Interviewer: How does a small helical binder cover a site where oily strands lie among charged side chains and loops? The target is UPF0311 protein EV186_104311, from Actinomycetes.

Its sequence is: MTLDPRVRSVAPIGVRPLFDIVIDLNPRLDIGAGPLGRRVLFGAAGGSFDGDRLRGEVLPGGGDWALFRPDGTMTLDVRLTLRTDDGDLVHMTYGGRWVRPDGVPGNHYFRTALLFETGADRLQWLNDIVCVGSGYVVEGGVAYHVAEVV

The starting minibinder is: SVFDGMSVNEAYFQYLYIAANSGGKVSAEIIEAFIAALEKNRKASKSKKERKDILAMEKALREKLRAL

Folding the sequences together gives this model.
Amino acid sequence: MTLDPRVRSVAPIGVRPLFDIVIDLNPRLDIGAGPLGRRVLFGAAGGSFDGDRLRGEVLPGGGDWALFRPDGTMTLDVRLTLRTDDGDLVHMTYGGRWVRPDGVPGNHYFRTALLFETGADRLQWLNDIVCVGSGYVVEGGVAYHVAEVV
Amino acid sequence: SVFDGMSVNEAYFQYLYIAANSGGKVSAEIIEAFIAALEKNRKASKSKKERKDILAMEKALREKLRAL
């Protein structure tokens, strides 16, 4: 009934927009039904991202090694390489959940958690943040609004 | 059918992808094919909850088809 006294007065978690990203997808590659569920590779063909602090392009060669779980959720397992307008390379990884709503097409929960890694001197702050994303399907790919957790 | 052999979740993701690539104007033929895939999965399902959920999806799609 009462909070453990070691719990501090809770500041709510907030978010700060980072960028909008669009990822162009190659035709799916169906790995098939295995012991964990159905595995599908949605390969990244390219794309772009744009935000106040960061903008550039999505490089080909990454992808989402998605798993369609037996219980109806698709899990995301994504690795991408981004190139900023200044020419810096950034590794972006994310997992997430795509949860089909109770029988209503087009109404779904599509959320991701993202981390970054880069050796670029001017982007070291990316190595220390945690981000979340809200995704949606677009022509030729997927898009996310990505925000830094603050 | 572009949905042959797909589970409910795969067919649904495929349908969303087709819809996005069509500017939201999915043909009656695609909607009918998706409904057929859902019916097949529903009839094969041993879960009462799953069958109910699939049937709700079919109903929503039939309403969409009627509105065309």

Designer: It has to suit both kinds of chemistry. Every structure and outcome here is a computed prediction, untested by experiment.

Interviewer: The first round is F13N. Binder Phe13, in helix 1, rests against target Phe42, Phe68, Met74 and Trp98. Will the edit let the binder engage more strongly?

Designer: No, less strongly, by prediction. No reliable bound arrangement emerges, probably because a small polar amide cannot cover that hydrophobic patch.

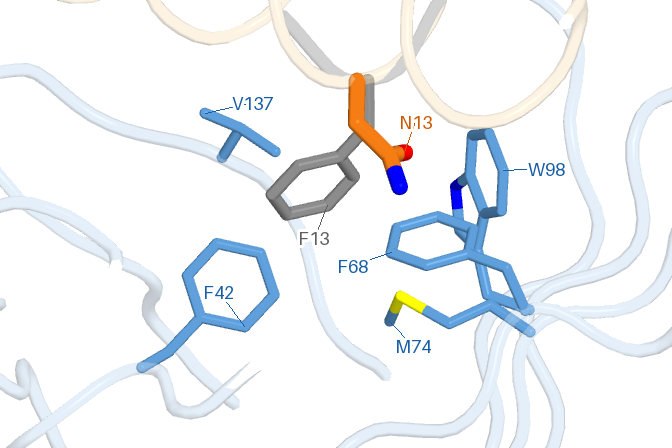
F13N is overlaid on the earlier pose near target Phe42, Phe68, Met74 and Trp98, with the old side chain gray, the new orange and target residues blue. Only one of the repeated predictions is pictured each time, with dashes for its possible hydrogen bonds; some don't hold up in repeat predictions, and the text doesn't count them.

Interviewer: Met6, in a binder loop, grazes target Arg28. Does M6E weaken binding?

Designer: Yes, it is predicted to, and the binder's placement becomes uncertain. So slight an original contact doesn't explain the loss.

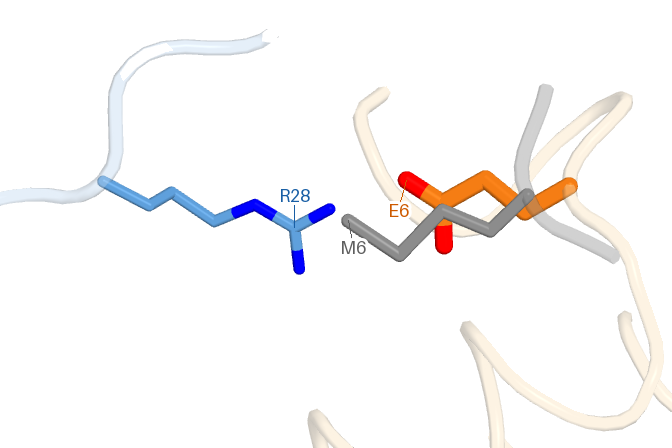
M6E is overlaid on the earlier pose beside target Arg28.

Interviewer: Binder Asn9, in helix 1, hydrogen-bonds to target Arg100 and the Gly72 backbone. Does N9R make the association less stable?

Designer: Yes, modelled stability falls, with no dependable pose. Arginine may be too bulky here. The starting design remains the current lead.

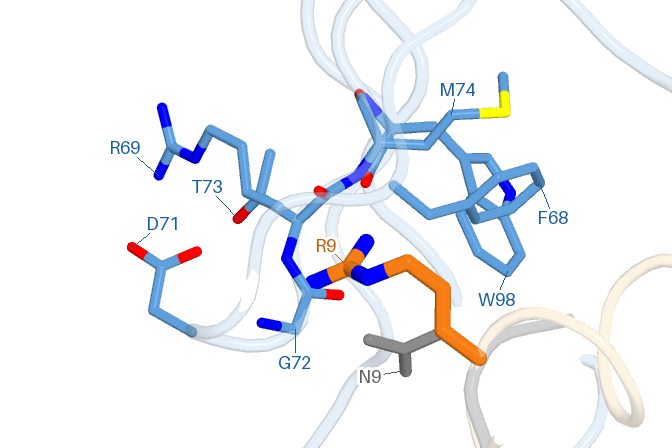
N9R is overlaid on the earlier pose near target Phe68, Gly72 and Trp98.

Interviewer: Gln14, on the same binder helix, just reaches target Arg28. Will Q14E strengthen engagement?

Designer: Yes, predicted binding is stronger, and this becomes the current lead. Glu14 forms a salt bridge with that arginine, so charge pairing is the likely benefit.

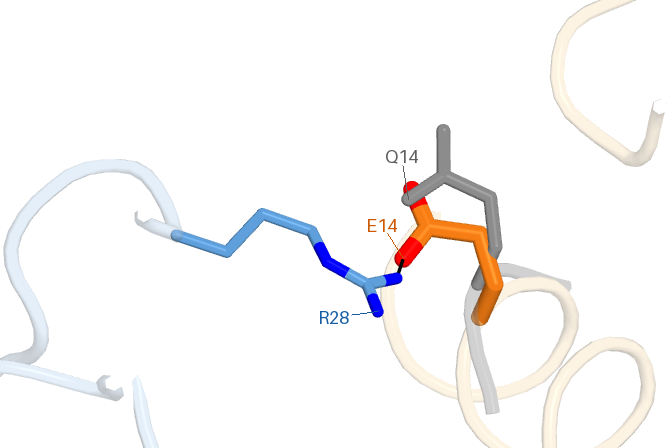
Q14E is shown with target Arg28.

Interviewer: A turn further along, binder Tyr17 lies against target Val137, Gly140 and Gly141. Does Y17F weaken binding?

Designer: No, it strengthens computed binding, and the edit is kept. Phe17 meets target Leu25, Val137, Gly141 and Val142. This largely nonpolar surface probably prefers a side chain without a hydroxyl.

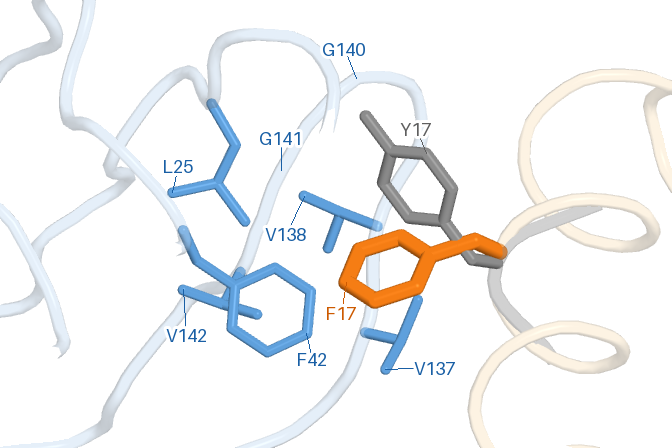
Y17F is shown among target Leu25, Val137, Gly141 and Val142.

Interviewer: Binder Asn21, late in helix 1, hydrogen-bonds to the backbone of target Gly140. Does N21H destabilize the complex?

Designer: Yes, the prediction is less stable, so asparagine stays. His21 bonds to target Glu139 instead, apparently a poor exchange.

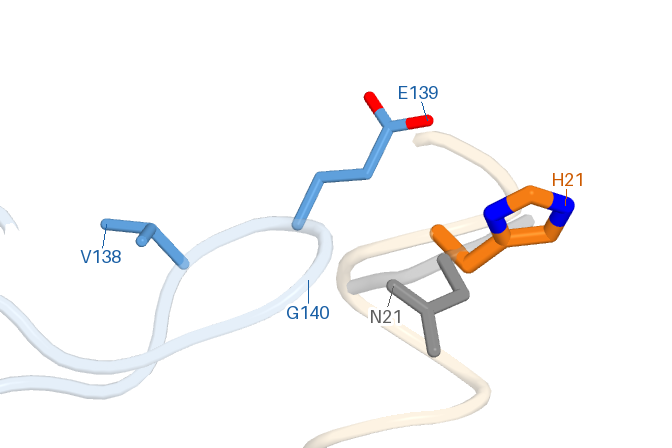
N21H is shown beside target Val138, Glu139 and Gly140.

Interviewer: Leu16, in the binder's first helix, contacts target His108 and Val137. Will L16M give a stronger hold?

Designer: No, the expected hold is about the same, and leucine stays. Methionine keeps both partners and adds target Trp98, but either hydrophobic side chain seems adequate.

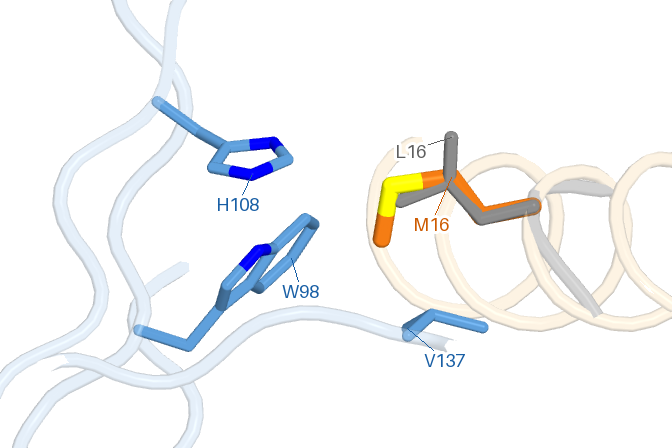
L16M is shown with target Trp98, His108 and Val137.

Interviewer: Binder Glu14 has its salt bridge to target Arg28. Does E14P weaken binding?

Designer: Yes, predicted binding is far weaker, and no convincing pose remains. Proline removes the charge and lacks the backbone NH that a helix uses for hydrogen bonding, so it may also distort helix 1.

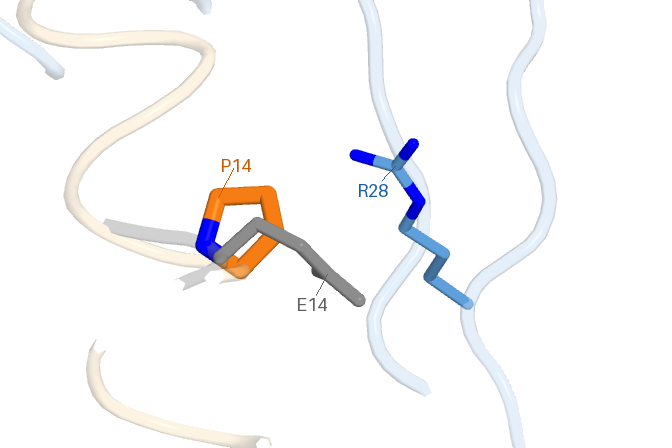
E14P is shown beside target Arg28.

Interviewer: Binder Ala19, in helix 1, has no consistent target contact. Does A19Q make the association less stable?

Designer: No, it becomes more stable in the model, and the edit joins the current lead. Gln19 has no consistent partner either, so contacts leave the gain unexplained.

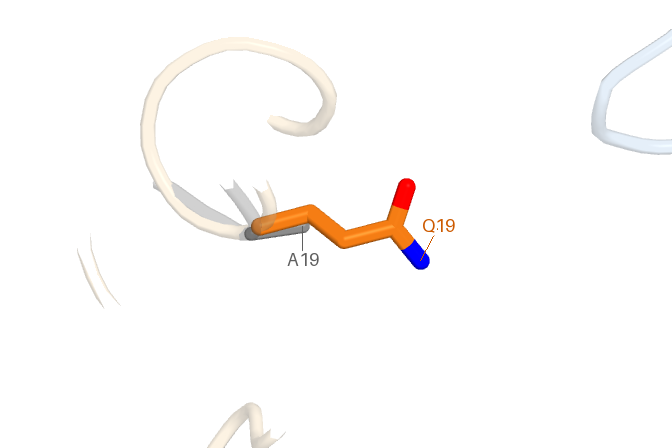
A19Q is shown with no target residue close enough to draw.

Interviewer: In helix 3, binder Met57 leans on target Arg100. Will M57E make the binder engage more strongly?

Designer: No, about as strongly, by prediction, so methionine stays. Glu57 forms a salt bridge with Arg100, but binder Glu10 loses its bridge to target Arg28, and binder Gly5 and Asn9 lose contacts too. These changes may cancel out.

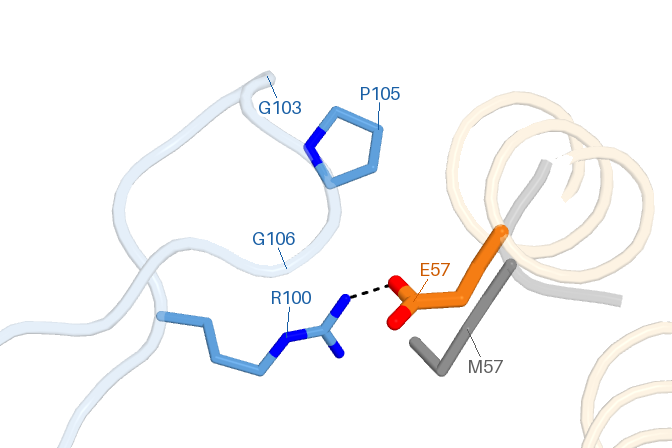
M57E is shown near target Arg100, Gly103 and Pro105.

Interviewer: Binder Asn9 now nestles against target Gly72, Trp98 and Arg100, with its hydrogen bonds intact. Does N9G weaken binding?

Designer: No, it strengthens modelled binding and is carried forward. Gly9 only brushes the target. Binder Val8 now meets target Arg100, while binder Tyr12 shifts from target Pro105 and Gly106 to Val104 and a hydrogen bond with the Gly103 backbone. Removing the side chain may let the helix seat better.

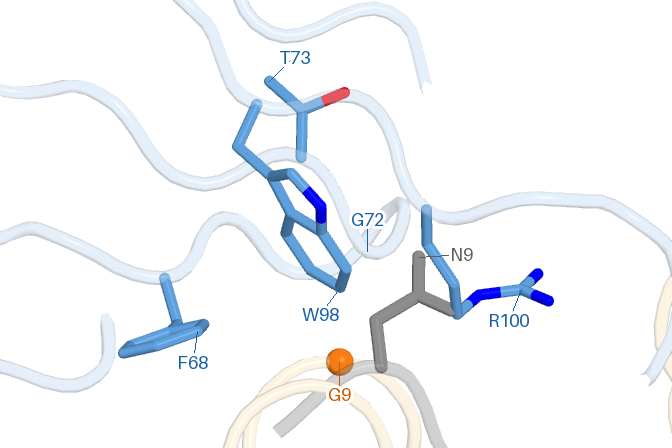
N9G is shown among target Phe68, Gly72, Trp98 and Arg100.

Interviewer: Binder Asn21 still bonds to the backbone of target Gly140. Does N21D make the association less stable?

Designer: Yes, far less stable in the prediction. Asp21 keeps that bond, but its charge may be unwelcome beside target Glu139. Elsewhere, binder Gly5 loses its hydrogen bond to target Arg38, and binder Glu10 its bridge to target Arg28.

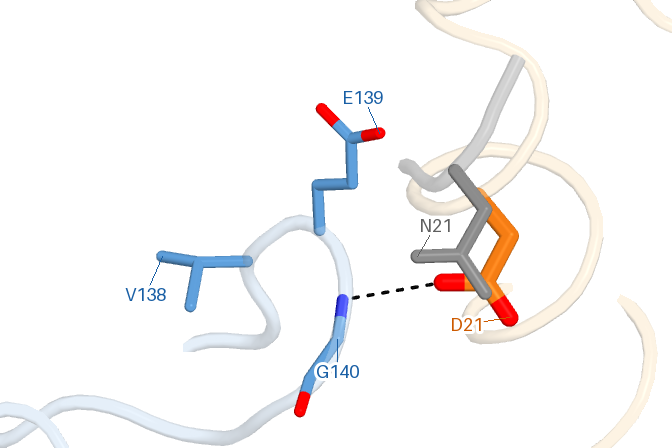
N21D is shown with target Val138, Glu139 and Gly140.

Interviewer: Binder Tyr12, in helix 1, touches target Trp98, Arg100, Pro101, Val104 and His108, and bonds to the Gly103 backbone. Will Y12N strengthen engagement?

Designer: No, computed engagement is much weaker. Asn12 keeps the hydrogen bond and still meets Trp98 and Arg100, but misses the rest. The ring's broad surface is probably what matters.

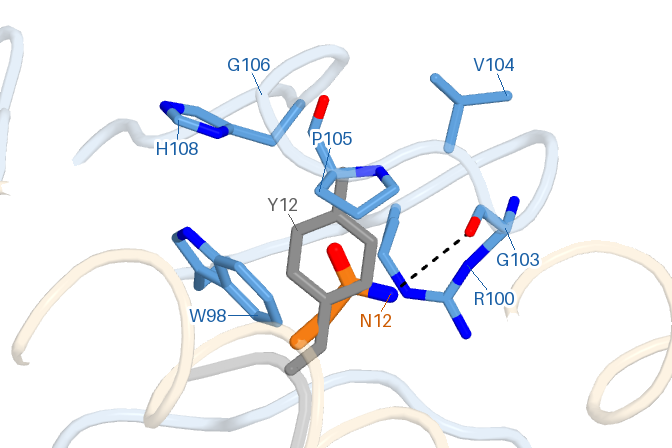
Y12N is shown among target Trp98, Arg100, Gly103, Val104 and His108.

Interviewer: Binder Phe17 now sits against target Leu25, Phe42, Val137 and Gly141. Does F17I weaken binding?

Designer: No, predicted binding looks unaffected, and the current lead keeps phenylalanine. Ile17 only skims Phe42 and Val137, suggesting that nonpolar character matters more here than extensive packing.

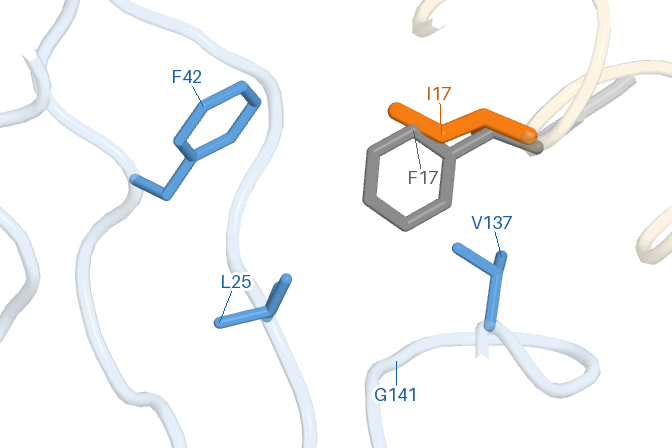
F17I is shown with target Leu25, Phe42, Val137 and Gly141.

Interviewer: Binder Met6 lightly touches target Arg28 and Arg38. Does M6D destabilize the complex?

Designer: Yes, expected stability drops sharply, and the binder has no well-defined placement. Both acidic replacements fare poorly despite the nearby arginines. They might disturb the binder's loop, but the contacts don't establish that.

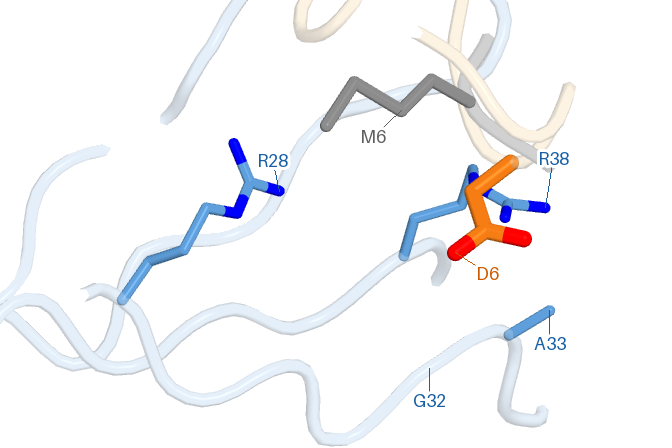
M6D is overlaid on the earlier pose near target Arg28 and Arg38.

Interviewer: Binder Gly9 brushes target Phe68, Gly72, Trp98 and Arg100. Will G9V let the binder engage more strongly?

Designer: No, far less strongly in the model. Val9 presses on Gly72, and binder Glu50 and Asp53 gain salt bridges to target Arg100, but binder Tyr12 loses that arginine and binder Gly5 loses target Arg38. A branched side chain plausibly pushes the helix out of position.

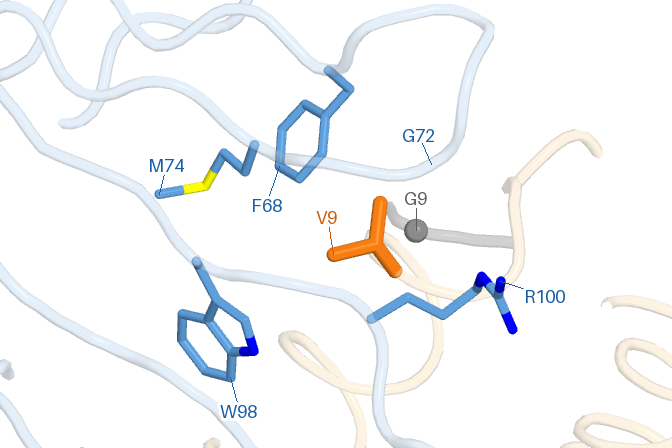
G9V is shown among target Phe68, Gly72, Trp98 and Arg100.

Interviewer: Binder Ala60, in helix 3, just reaches target Val104. Does A60L weaken binding?

Designer: No, computed binding is about the same, so alanine stays. Leu60 meets target Gly103 and Pro105, and binder Met57 gains contacts. Binder Tyr12 and Phe17 lose some packing, however, which may offset those gains.

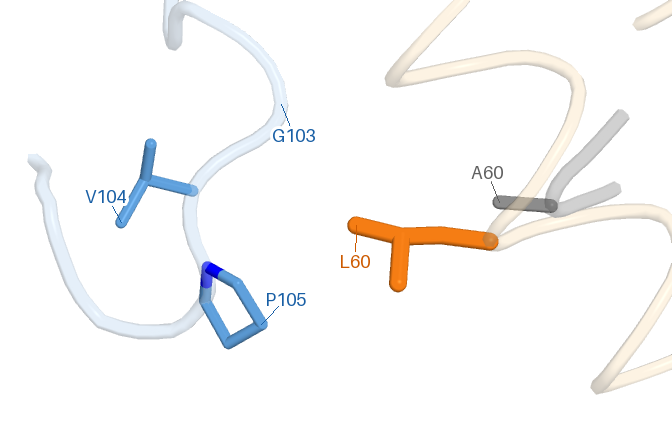
A60L is shown beside target Gly103, Val104 and Pro105.

Interviewer: Consider binder Asn21 again, bonded to the backbone of target Gly140. Does N21I make the association less stable?

Designer: Yes, predicted stability is much lower. Ile21 merely grazes target Glu139, and its side chain cannot hydrogen-bond, which probably contributes to the loss.

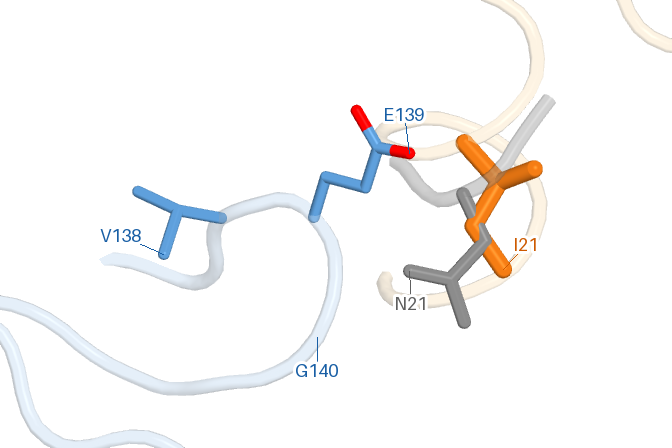
N21I is shown near target Val138, Glu139 and Gly140.

Interviewer: Which design comes out best overall?

Designer: The one carrying Q14E, Y17F, A19Q and N9G. It is predicted to bind far better than the start, with a confidently modelled interface.

Its sequence is: SVFDGMSVGEAYFEYLFIQANSGGKVSAEIIEAFIAALEKNRKASKSKKERKDILAMEKALREKLRAL

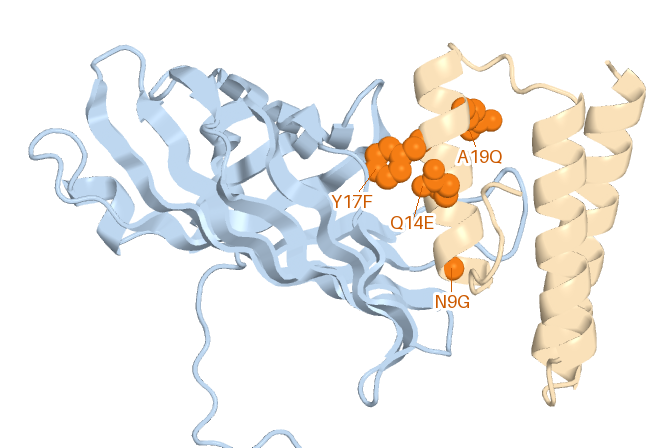
The final complex is shown with the target pale blue, the binder pale orange and side chains that differ from the start as orange spheres.

Interviewer: So what does this target want from a binder?

Designer: The predictions favor an interface carried by helix 1. Binder Phe13 covers the hydrophobic patch around target Phe42, Phe68 and Trp98, and binder Tyr12 spreads its ring along the target loop containing Arg100. Binder positions 16 and 17 suit nonpolar side chains, with some freedom of shape, while position 9 does best with glycine.

At the edges, the predictions favor binder Glu14 paired with target Arg28, alongside binder Glu10 bridging to target Arg28 and Arg38. They also favor the neutral amide of binder Asn21 at the backbone of target Gly140, and binder Gln19, for reasons that remain unclear.

In the binder, they argue against small polar replacements at 12 and 13, bulk or branching at 9, acids at 6, proline at 14, and histidine, aspartate or isoleucine at 21. New contacts from helix 3 bring no clear predicted gain when helix 1 gives up contacts in exchange.